Antibody changes at the interface with a Nif11 domain-containing protein

The target was a Nif11 domain-containing protein from Cyanophyceae.

Target sequence: MNKQKLLDRAREFGGEARANYRADVITKADRDDLVSAAGLSDWGDFPEDLRRELIAAFAEGYRSESKHYI

Starting antibody Fv, numbered sequentially along each chain: VH: QVQLVQSGGGLVKPGGSLRLSCAASGFTSDIYLDSWIRQAPGKGLEWVSDINSESGDTEYADFVKGRLTISRDNVKNSMYLHMNSLRVEDTAVYYCARIYDGSTVWGQGTLVTVSA VL: EIVMTQSPGTLSLSPGETATLSCRASQMVRSFYLAWYQQRRGQAPRLLIYGASRRATDTPDRFRGSGSGTDFILTISRLEPEDFAVYYCQYGYGNSKTFGQGTKLEIK

Predicted starting complex, target first:
Amino acid sequence: MNKQKLLDRAREFGGEARANYRADVITKADRDDLVSAAGLSDWGDFPEDLRRELIAAFAEGYRSESKHYI
Amino acid sequence: QVQLVQSGGGLVKPGGSLRLSCAASGFTSDIYLDSWIRQAPGKGLEWVSDINSESGDTEYADFVKGRLTISRDNVKNSMYLHMNSLRVEDTAVYYCARIYDGSTVWGQGTLVTVSA
Amino acid sequence: EIVMTQSPGTLSLSPGETATLSCRASQMVRSFYLAWYQQRRGQAPRLLIYGASRRATDTPDRFRGSGSGTDFILTISRLEPEDFAVYYCQYGYGNSKTFGQGTKLEIK
Repeated sequence: MNKQKLLDRAREFGGEARANYRADVITKADRDDLVSAAGLSDWGDFPEDLRRELIAAFAEGYRSESKHYI
Repeated sequence: QVQLVQSGGGLVKPGGSLRLSCAASGFTSDIYLDSWIRQAPGKGLEWVSDINSESGDTEYADFVKGRLTISRDNVKNSMYLHMNSLRVEDTAVYYCARIYDGSTVWGQGTLVTVSA
Repeated sequence: EIVMTQSPGTLSLSPGETATLSCRASQMVRSFYLAWYQQRRGQAPRLLIYGASRRATDTPDRFRGSGSGTDFILTISRLEPEDFAVYYCQYGYGNSKTFGQGTKLEIK
């Protein structure tokens, strides 16, 4: 899965978290999904800058969903 | 541990009023939705109302028509359903629920019977 | 208003079998807000699945949610005696937070 698709997926996870009254925190379940989608073994296998971008995309999705209803 | 404990309910005549209470304990998050759901005898679940913990915004099912009002007391960590102008068709078990952290905790249910 | 229609109304199966429960929305819905609940006789409901496919805390892995748009499925593999209950889907967005009418899963 390419970088943009991973970012889009992380953004979706942020929206899902907001919709279900979770905190704005990427969880182990979310990270494990992204790791699997990338064909990696562990969250730490992502380059540090990509991990930061994935967390930022999650937060962006979370904030975007807040506009709909909560 | 987290729990919702309900009180109130009972038998009332049509046109009467009741207040249902739901006390929350053990919760640590400020991000949740408090909700009332009812279930008539032998029937399915029906959403009544909810109130958002952050915005205080309320939502109501169309059948409510201003007769039922949800509220919350943050000091007592409690939610209420103020029921007025009750009708026979409002007879149901009323559940409070809190949607929290990808989970839902439910109260034990309170029977409201509206009968002449 | 969004109407959630469940099928079948009743499903009769034996322990060890796989149940497939359907929920159809009257229009396209956001999967984020699609939930499945279990209600055992005499008990309050319990959340099983949120976000169409995400298992809630303590939901056994034999429960699997899938689907998007208008068509959603709850699959229960290797049925246990305690799984024979009523299941509701719900779309929990906006001012139309409707439950489906329920599917009763009963022991054959």

All structures and binding effects described here were predicted by computation, not measured.

Candidate 1. Swapping in heavy-chain I31W, Y32R, I99V and G102A was predicted to leave a much weaker binder. Both isoleucines had rested against target Y21, a loop residue that Y32 only grazed, and G102 had hydrogen-bonded to target N20, backbone to backbone. No reliable pose emerged to explain the loss. The starting antibody remained the working design.

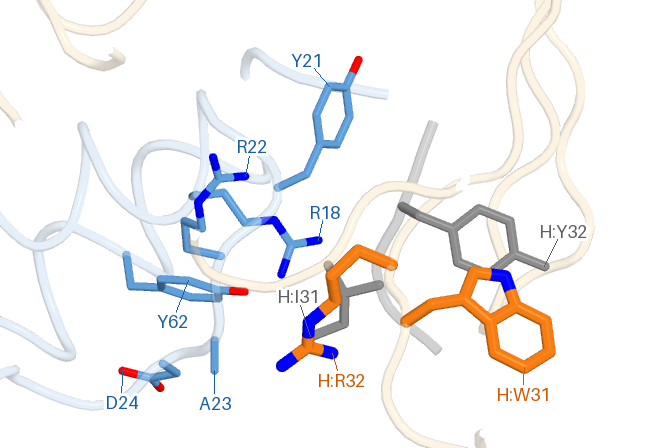
Heavy-chain Y32R and I31W near target Y21, R22 and A23, with old side chains gray, new ones orange and target residues blue. Throughout, dashed lines are the polar contacts of just the one model drawn; the discussion ignores those that don't recur across predictions.

Candidate 2. With heavy-chain S55R and G102D plus light-chain R30H and Y93L, predicted affinity was far lower. The changes removed the arginine that paired with target E65 and the ring that lay against target H68, and again replaced the glycine beside target N20. Without a dependable pose, the cause stayed unclear. The set was dropped.

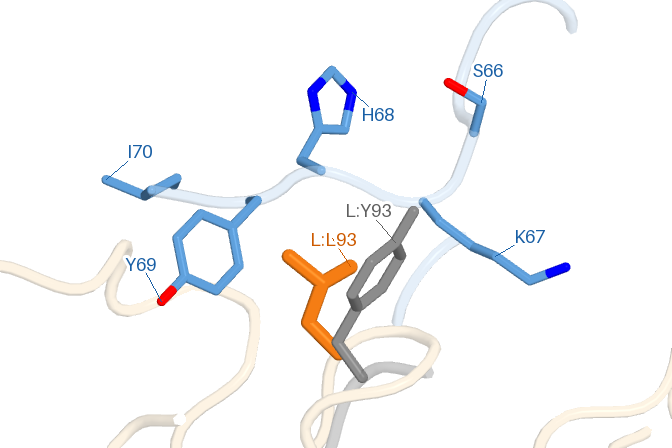
Light-chain Y93L near target H68, Y69 and I70.

Candidate 3. For heavy-chain I31L and I99R, modelled binding improved. Both positions, in CDR-H1 and CDR-H3 respectively, still packed against target Y21, while R99 added a hydrogen bond to target N20. Light-chain Y93 also gained contact with target Y69. Arginine probably suited the site because its long stem can cover a ring while its tip donates hydrogen bonds. The pair entered the working design.

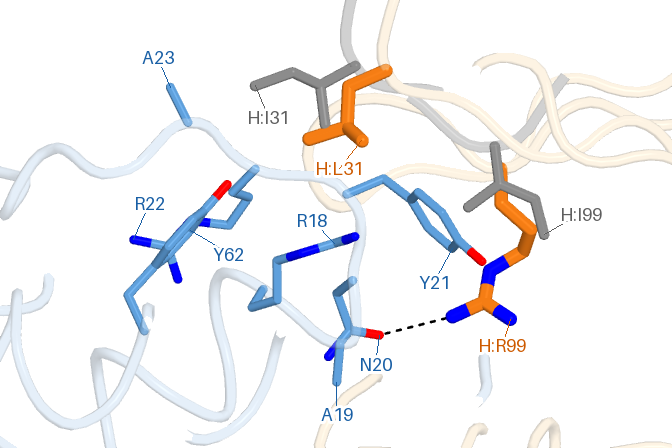
Heavy-chain I31L and I99R with target N20 and Y21.

Candidate 4. Heavy-chain G102R with light-chain R54Y was predicted to reduce affinity sharply against the working design. R102 traded the backbone bond to target N20 for contact with target R22, another positive residue. Y54 lay against target F13 and E16 but could not reproduce arginine's salt bridges to E16 and D30. Heavy-chain E54 also lost its salt bridge to target R18. Poorer charge matching was a plausible cause, and neither change was kept.

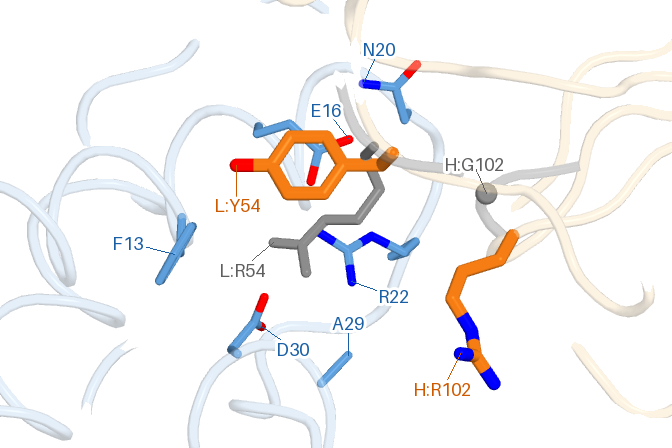
Light-chain R54Y and heavy-chain G102R with target F13, E16, N20, R22 and D30.

Candidate 5. Given heavy-chain L31I and light-chain F32K, the antibody was expected to bind about as strongly. I31 touched target Y21 and A23. In CDR-L1, K32 gave up the ring's contacts with E12 and G15 on a target helix but formed a salt bridge to target E65. The heavy-chain G102 bond to target N20 disappeared. Gains and losses apparently balanced, and the working design stayed as it was.

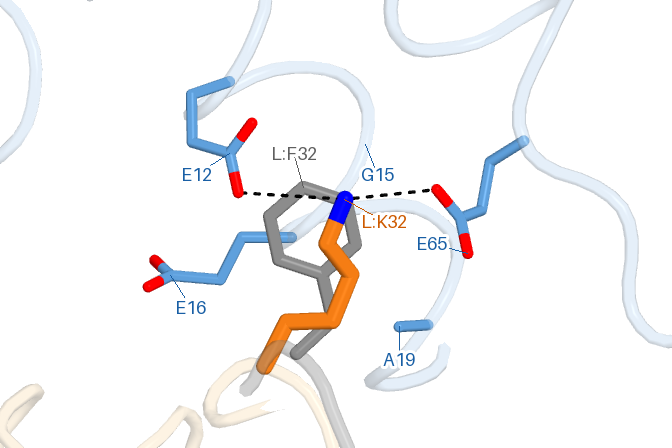
Light-chain F32K with target E12, G15, E16, A19 and E65.

Candidate 6. Heavy-chain R99A with light-chain N95D was classed by prediction as affinity-reducing. Alanine still touched target Y21 but could not hydrogen-bond to N20, and light-chain contacts with target E16 and Y69 were lost too. Light-chain position 95 had no stable contact either way, so losing the arginine seemed the likelier cause. Both changes were discarded.

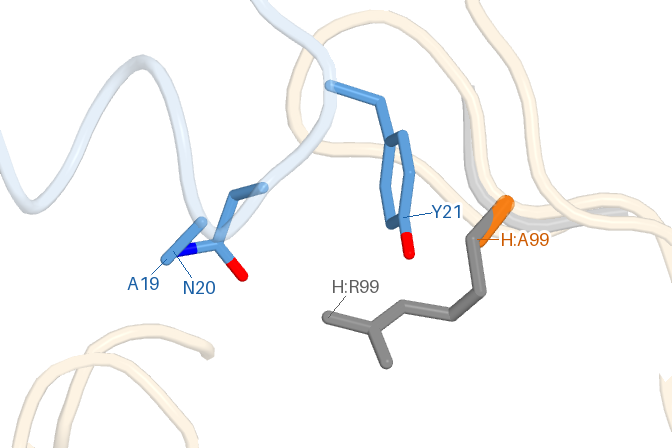
Heavy-chain R99A with target A19, N20 and Y21.

Candidate 7. Introducing heavy-chain E59R and light-chain Y50R gave a much weaker predicted binder. R59 reached target I70. Framework residue Y50 had packed against target E16, N20 and R22, whereas R50 formed a salt bridge to E16 but sat close to the positive R22. Repulsion and the missing ring may have outweighed the new bridge. The pair was set aside.

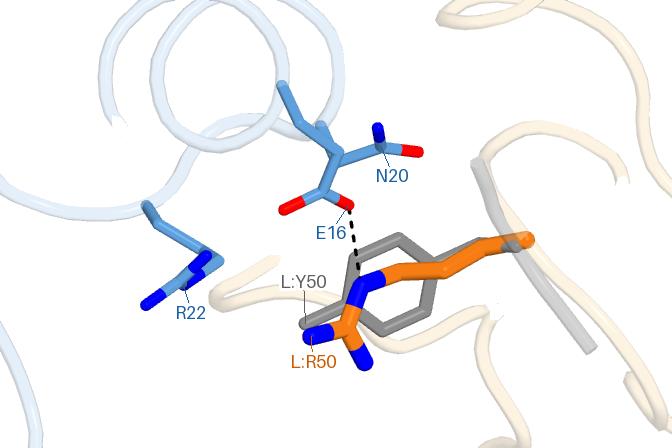
Light-chain Y50R with target E16, N20 and R22.

Candidate 8. With light-chain Y50L and Y93P, computed affinity was far lower. L50 touched only target N20, and both heavy-chain R99 and light-chain F32 lost their hydrogen bonds to that residue. P93 still contacted target Y69. Together with candidate 7, this suggested that light-chain position 50 needed tyrosine's broad ring, although proline may also have strained CDR-L3. Neither change was retained.

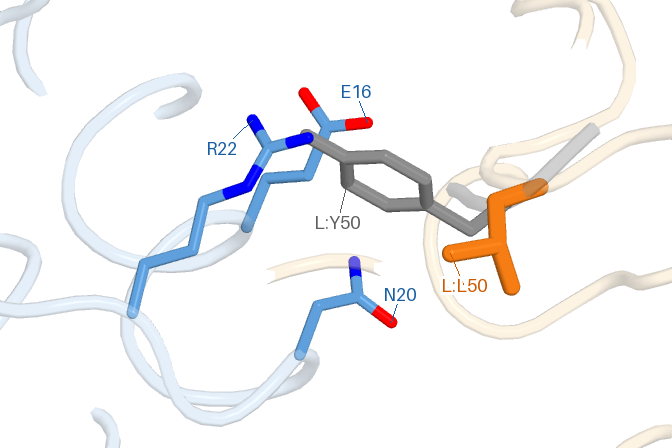
Light-chain Y50L with target E16, N20 and R22.

Candidate 9. For heavy-chain Y32D and R99W, modelled binding deteriorated greatly. Y32 had only brushed target Y21, but R99 had both packed there and bonded to target N20. Rigid, bulky tryptophan may have fitted poorly, though no trustworthy pose was available to check this. R99 and Y32 stayed.

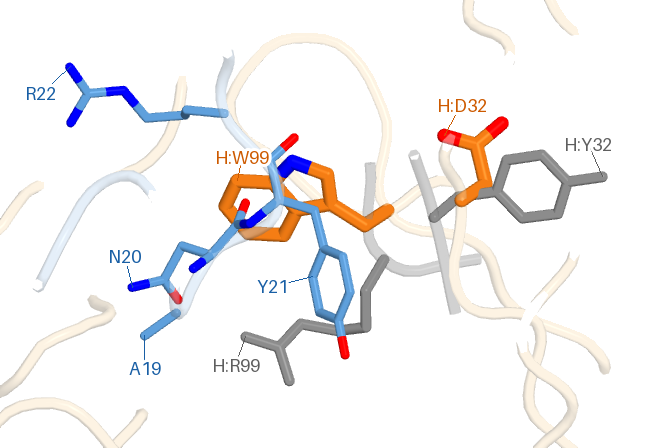
Heavy-chain R99W and Y32D, laid onto the earlier design's pose, with target N20, Y21 and R22.

Candidate 10. Heavy-chain S55N with D57K was predicted to enhance affinity. Neither CDR-H2 position had held a steady contact, but N55 now hydrogen-bonded to the backbone of target Y69, perhaps because its amide reached farther than serine's hydroxyl. K57 found no lasting partner. Light-chain Y33 gained a hydrogen bond to target Y69, and light-chain Y93 exchanged packing on Y69 for a bond to target H68. Both changes joined the working design.

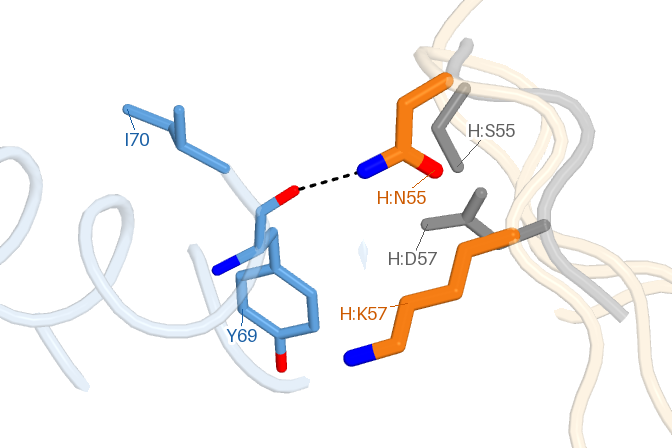
Heavy-chain S55N and D57K near target Y69 and I70.

Candidate 11. Once given heavy-chain L31F and Y100N, the antibody was expected to bind far less strongly. The pose shifted, and neither new residue held onto the target, whereas L31 had packed against target Y21 and Y100 had skimmed it. As with tryptophan earlier, a large ring at position 31 may have been hard to accommodate. The pair was dropped.

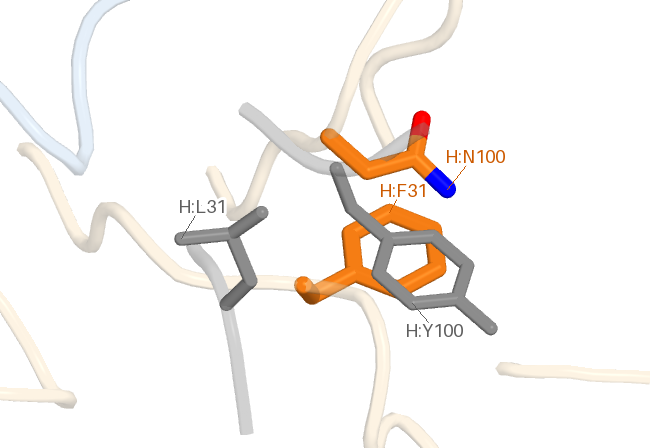
Heavy-chain L31F and Y100N, with the old binder laid onto the new pose and no target residue close enough to draw.

Candidate 12. Heavy-chain D101Y with light-chain Y33H was predicted to be strongly affinity-reducing. Y101 preserved the backbone bond to target Y21. H33 kept a hydrogen bond to target Y69 but lost the one to E65, along with tyrosine's packing on A19, E65 and Y69. The shorter side chain probably could not span these helical residues, and new contacts with Y69 elsewhere did not compensate. Neither change was adopted.

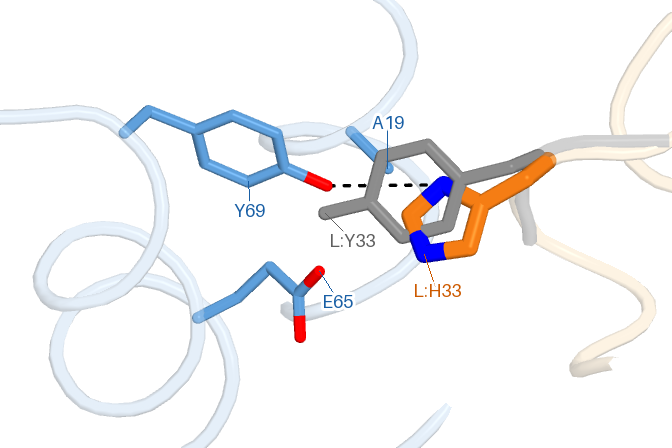
Light-chain Y33H with target A19, E65 and Y69.

Candidate 13. Swapping in heavy-chain S53G and light-chain R30S, Y93H and N95S yielded a stronger predicted binder. S30 gave up the salt bridge to target E65, and H93 packed against target H68 without tyrosine's hydrogen bond. G53 and S95, like their predecessors, made no stable contact. The contacts did not explain the gain, and all four changes were carried forward together.

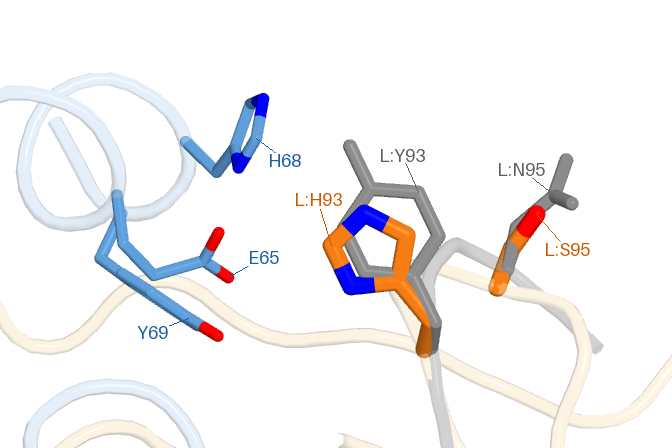
Light-chain Y93H and N95S near target E65, H68 and Y69.

Candidate 14. With heavy-chain Y100F and light-chain Y33F, predicted affinity was lower. Position 100 remained marginal to the interface. F33 still packed against target A19 but lost E65, and light-chain H93 lost target H68. Since histidine at position 33 had also forfeited the E65 hydrogen bond, tyrosine's hydroxyl probably mattered. Both tyrosines stayed.

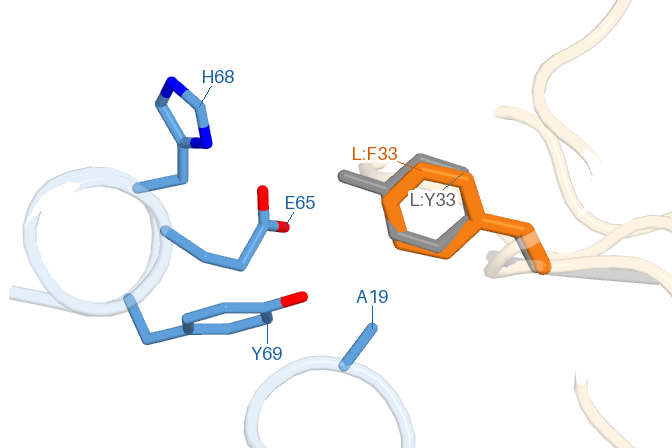
Light-chain Y33F with target A19, E65, H68 and Y69.

Candidate 15. For heavy-chain G102K and light-chain H93F, computed binding deteriorated sharply. In a different pose, K102 lacked the bond to target N20, and F93 lay against target R11 and E12 instead of H68. Every replacement of G102 had fared badly, always alongside other changes, hinting that CDR-H3 needed glycine's smallness or flexibility. The pair was discarded.

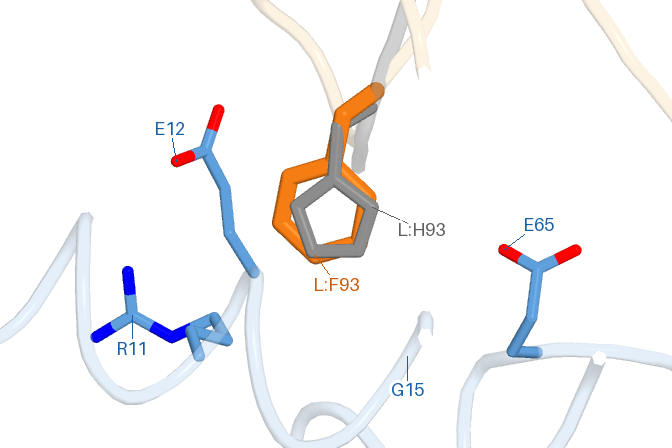
Light-chain H93F with target R11, E12, G15 and E65, the old binder laid onto the new pose.

Candidate 16. Heavy-chain D101E with light-chain G51E was predicted to reduce affinity greatly. D101 had bonded through its backbone to target Y21, and G51 had lightly touched target E16 and N20. A glutamate there might crowd or repel E16, but no credible pose confirmed this. Neither change was kept.

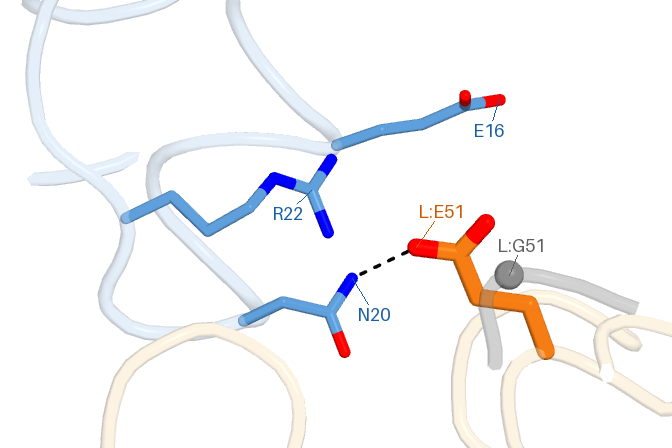
Light-chain G51E near target E16, N20 and R22.

Candidate 13 was the best design overall, predicted to bind far better than the start and with a confidently modelled interface. It carried heavy-chain I31L, S53G, S55N, D57K and I99R, and light-chain R30S, Y93H and N95S.

Final sequence: VH: QVQLVQSGGGLVKPGGSLRLSCAASGFTSDLYLDSWIRQAPGKGLEWVSDINGENGKTEYADFVKGRLTISRDNVKNSMYLHMNSLRVEDTAVYYCARRYDGSTVWGQGTLVTVSA VL: EIVMTQSPGTLSLSPGETATLSCRASQMVSSFYLAWYQQRRGQAPRLLIYGASRRATDTPDRFRGSGSGTDFILTISRLEPEDFAVYYCQYGHGSSKTFGQGTKLEIK

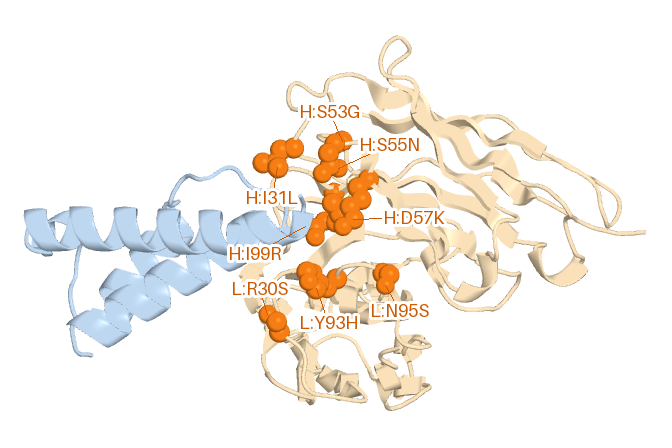
The final complex, with the target pale blue, the binder pale orange and side chains that differ from the start as orange spheres.

The predictions favored a binder centered on target N20 and Y21, where a helix gives way to a loop. On the heavy chain, this meant aliphatic side chains at 31 and 33 against Y21, R99 for packing and hydrogen bonding, and the backbones of D101 and G102 bonded to the target's. At the edges, heavy-chain E54 paired with target R18, and N55 reached the backbone of target Y69.

On the light chain, the predictions favored Y33 with its hydroxyl on target E65, Y50 across target E16, N20 and R22, a positive R54 for target E16 and D30, and H93 against target H68. Position 32 accepted phenylalanine or lysine, and the salt bridge from position 30 was dispensable.

They disfavored replacing heavy-chain G102, placing large rings at heavy-chain 31 or 99, removing light-chain tyrosines 33 or 50, and adding positive charge beside target R22. Because every candidate combined changes, these single-position preferences remained inferences.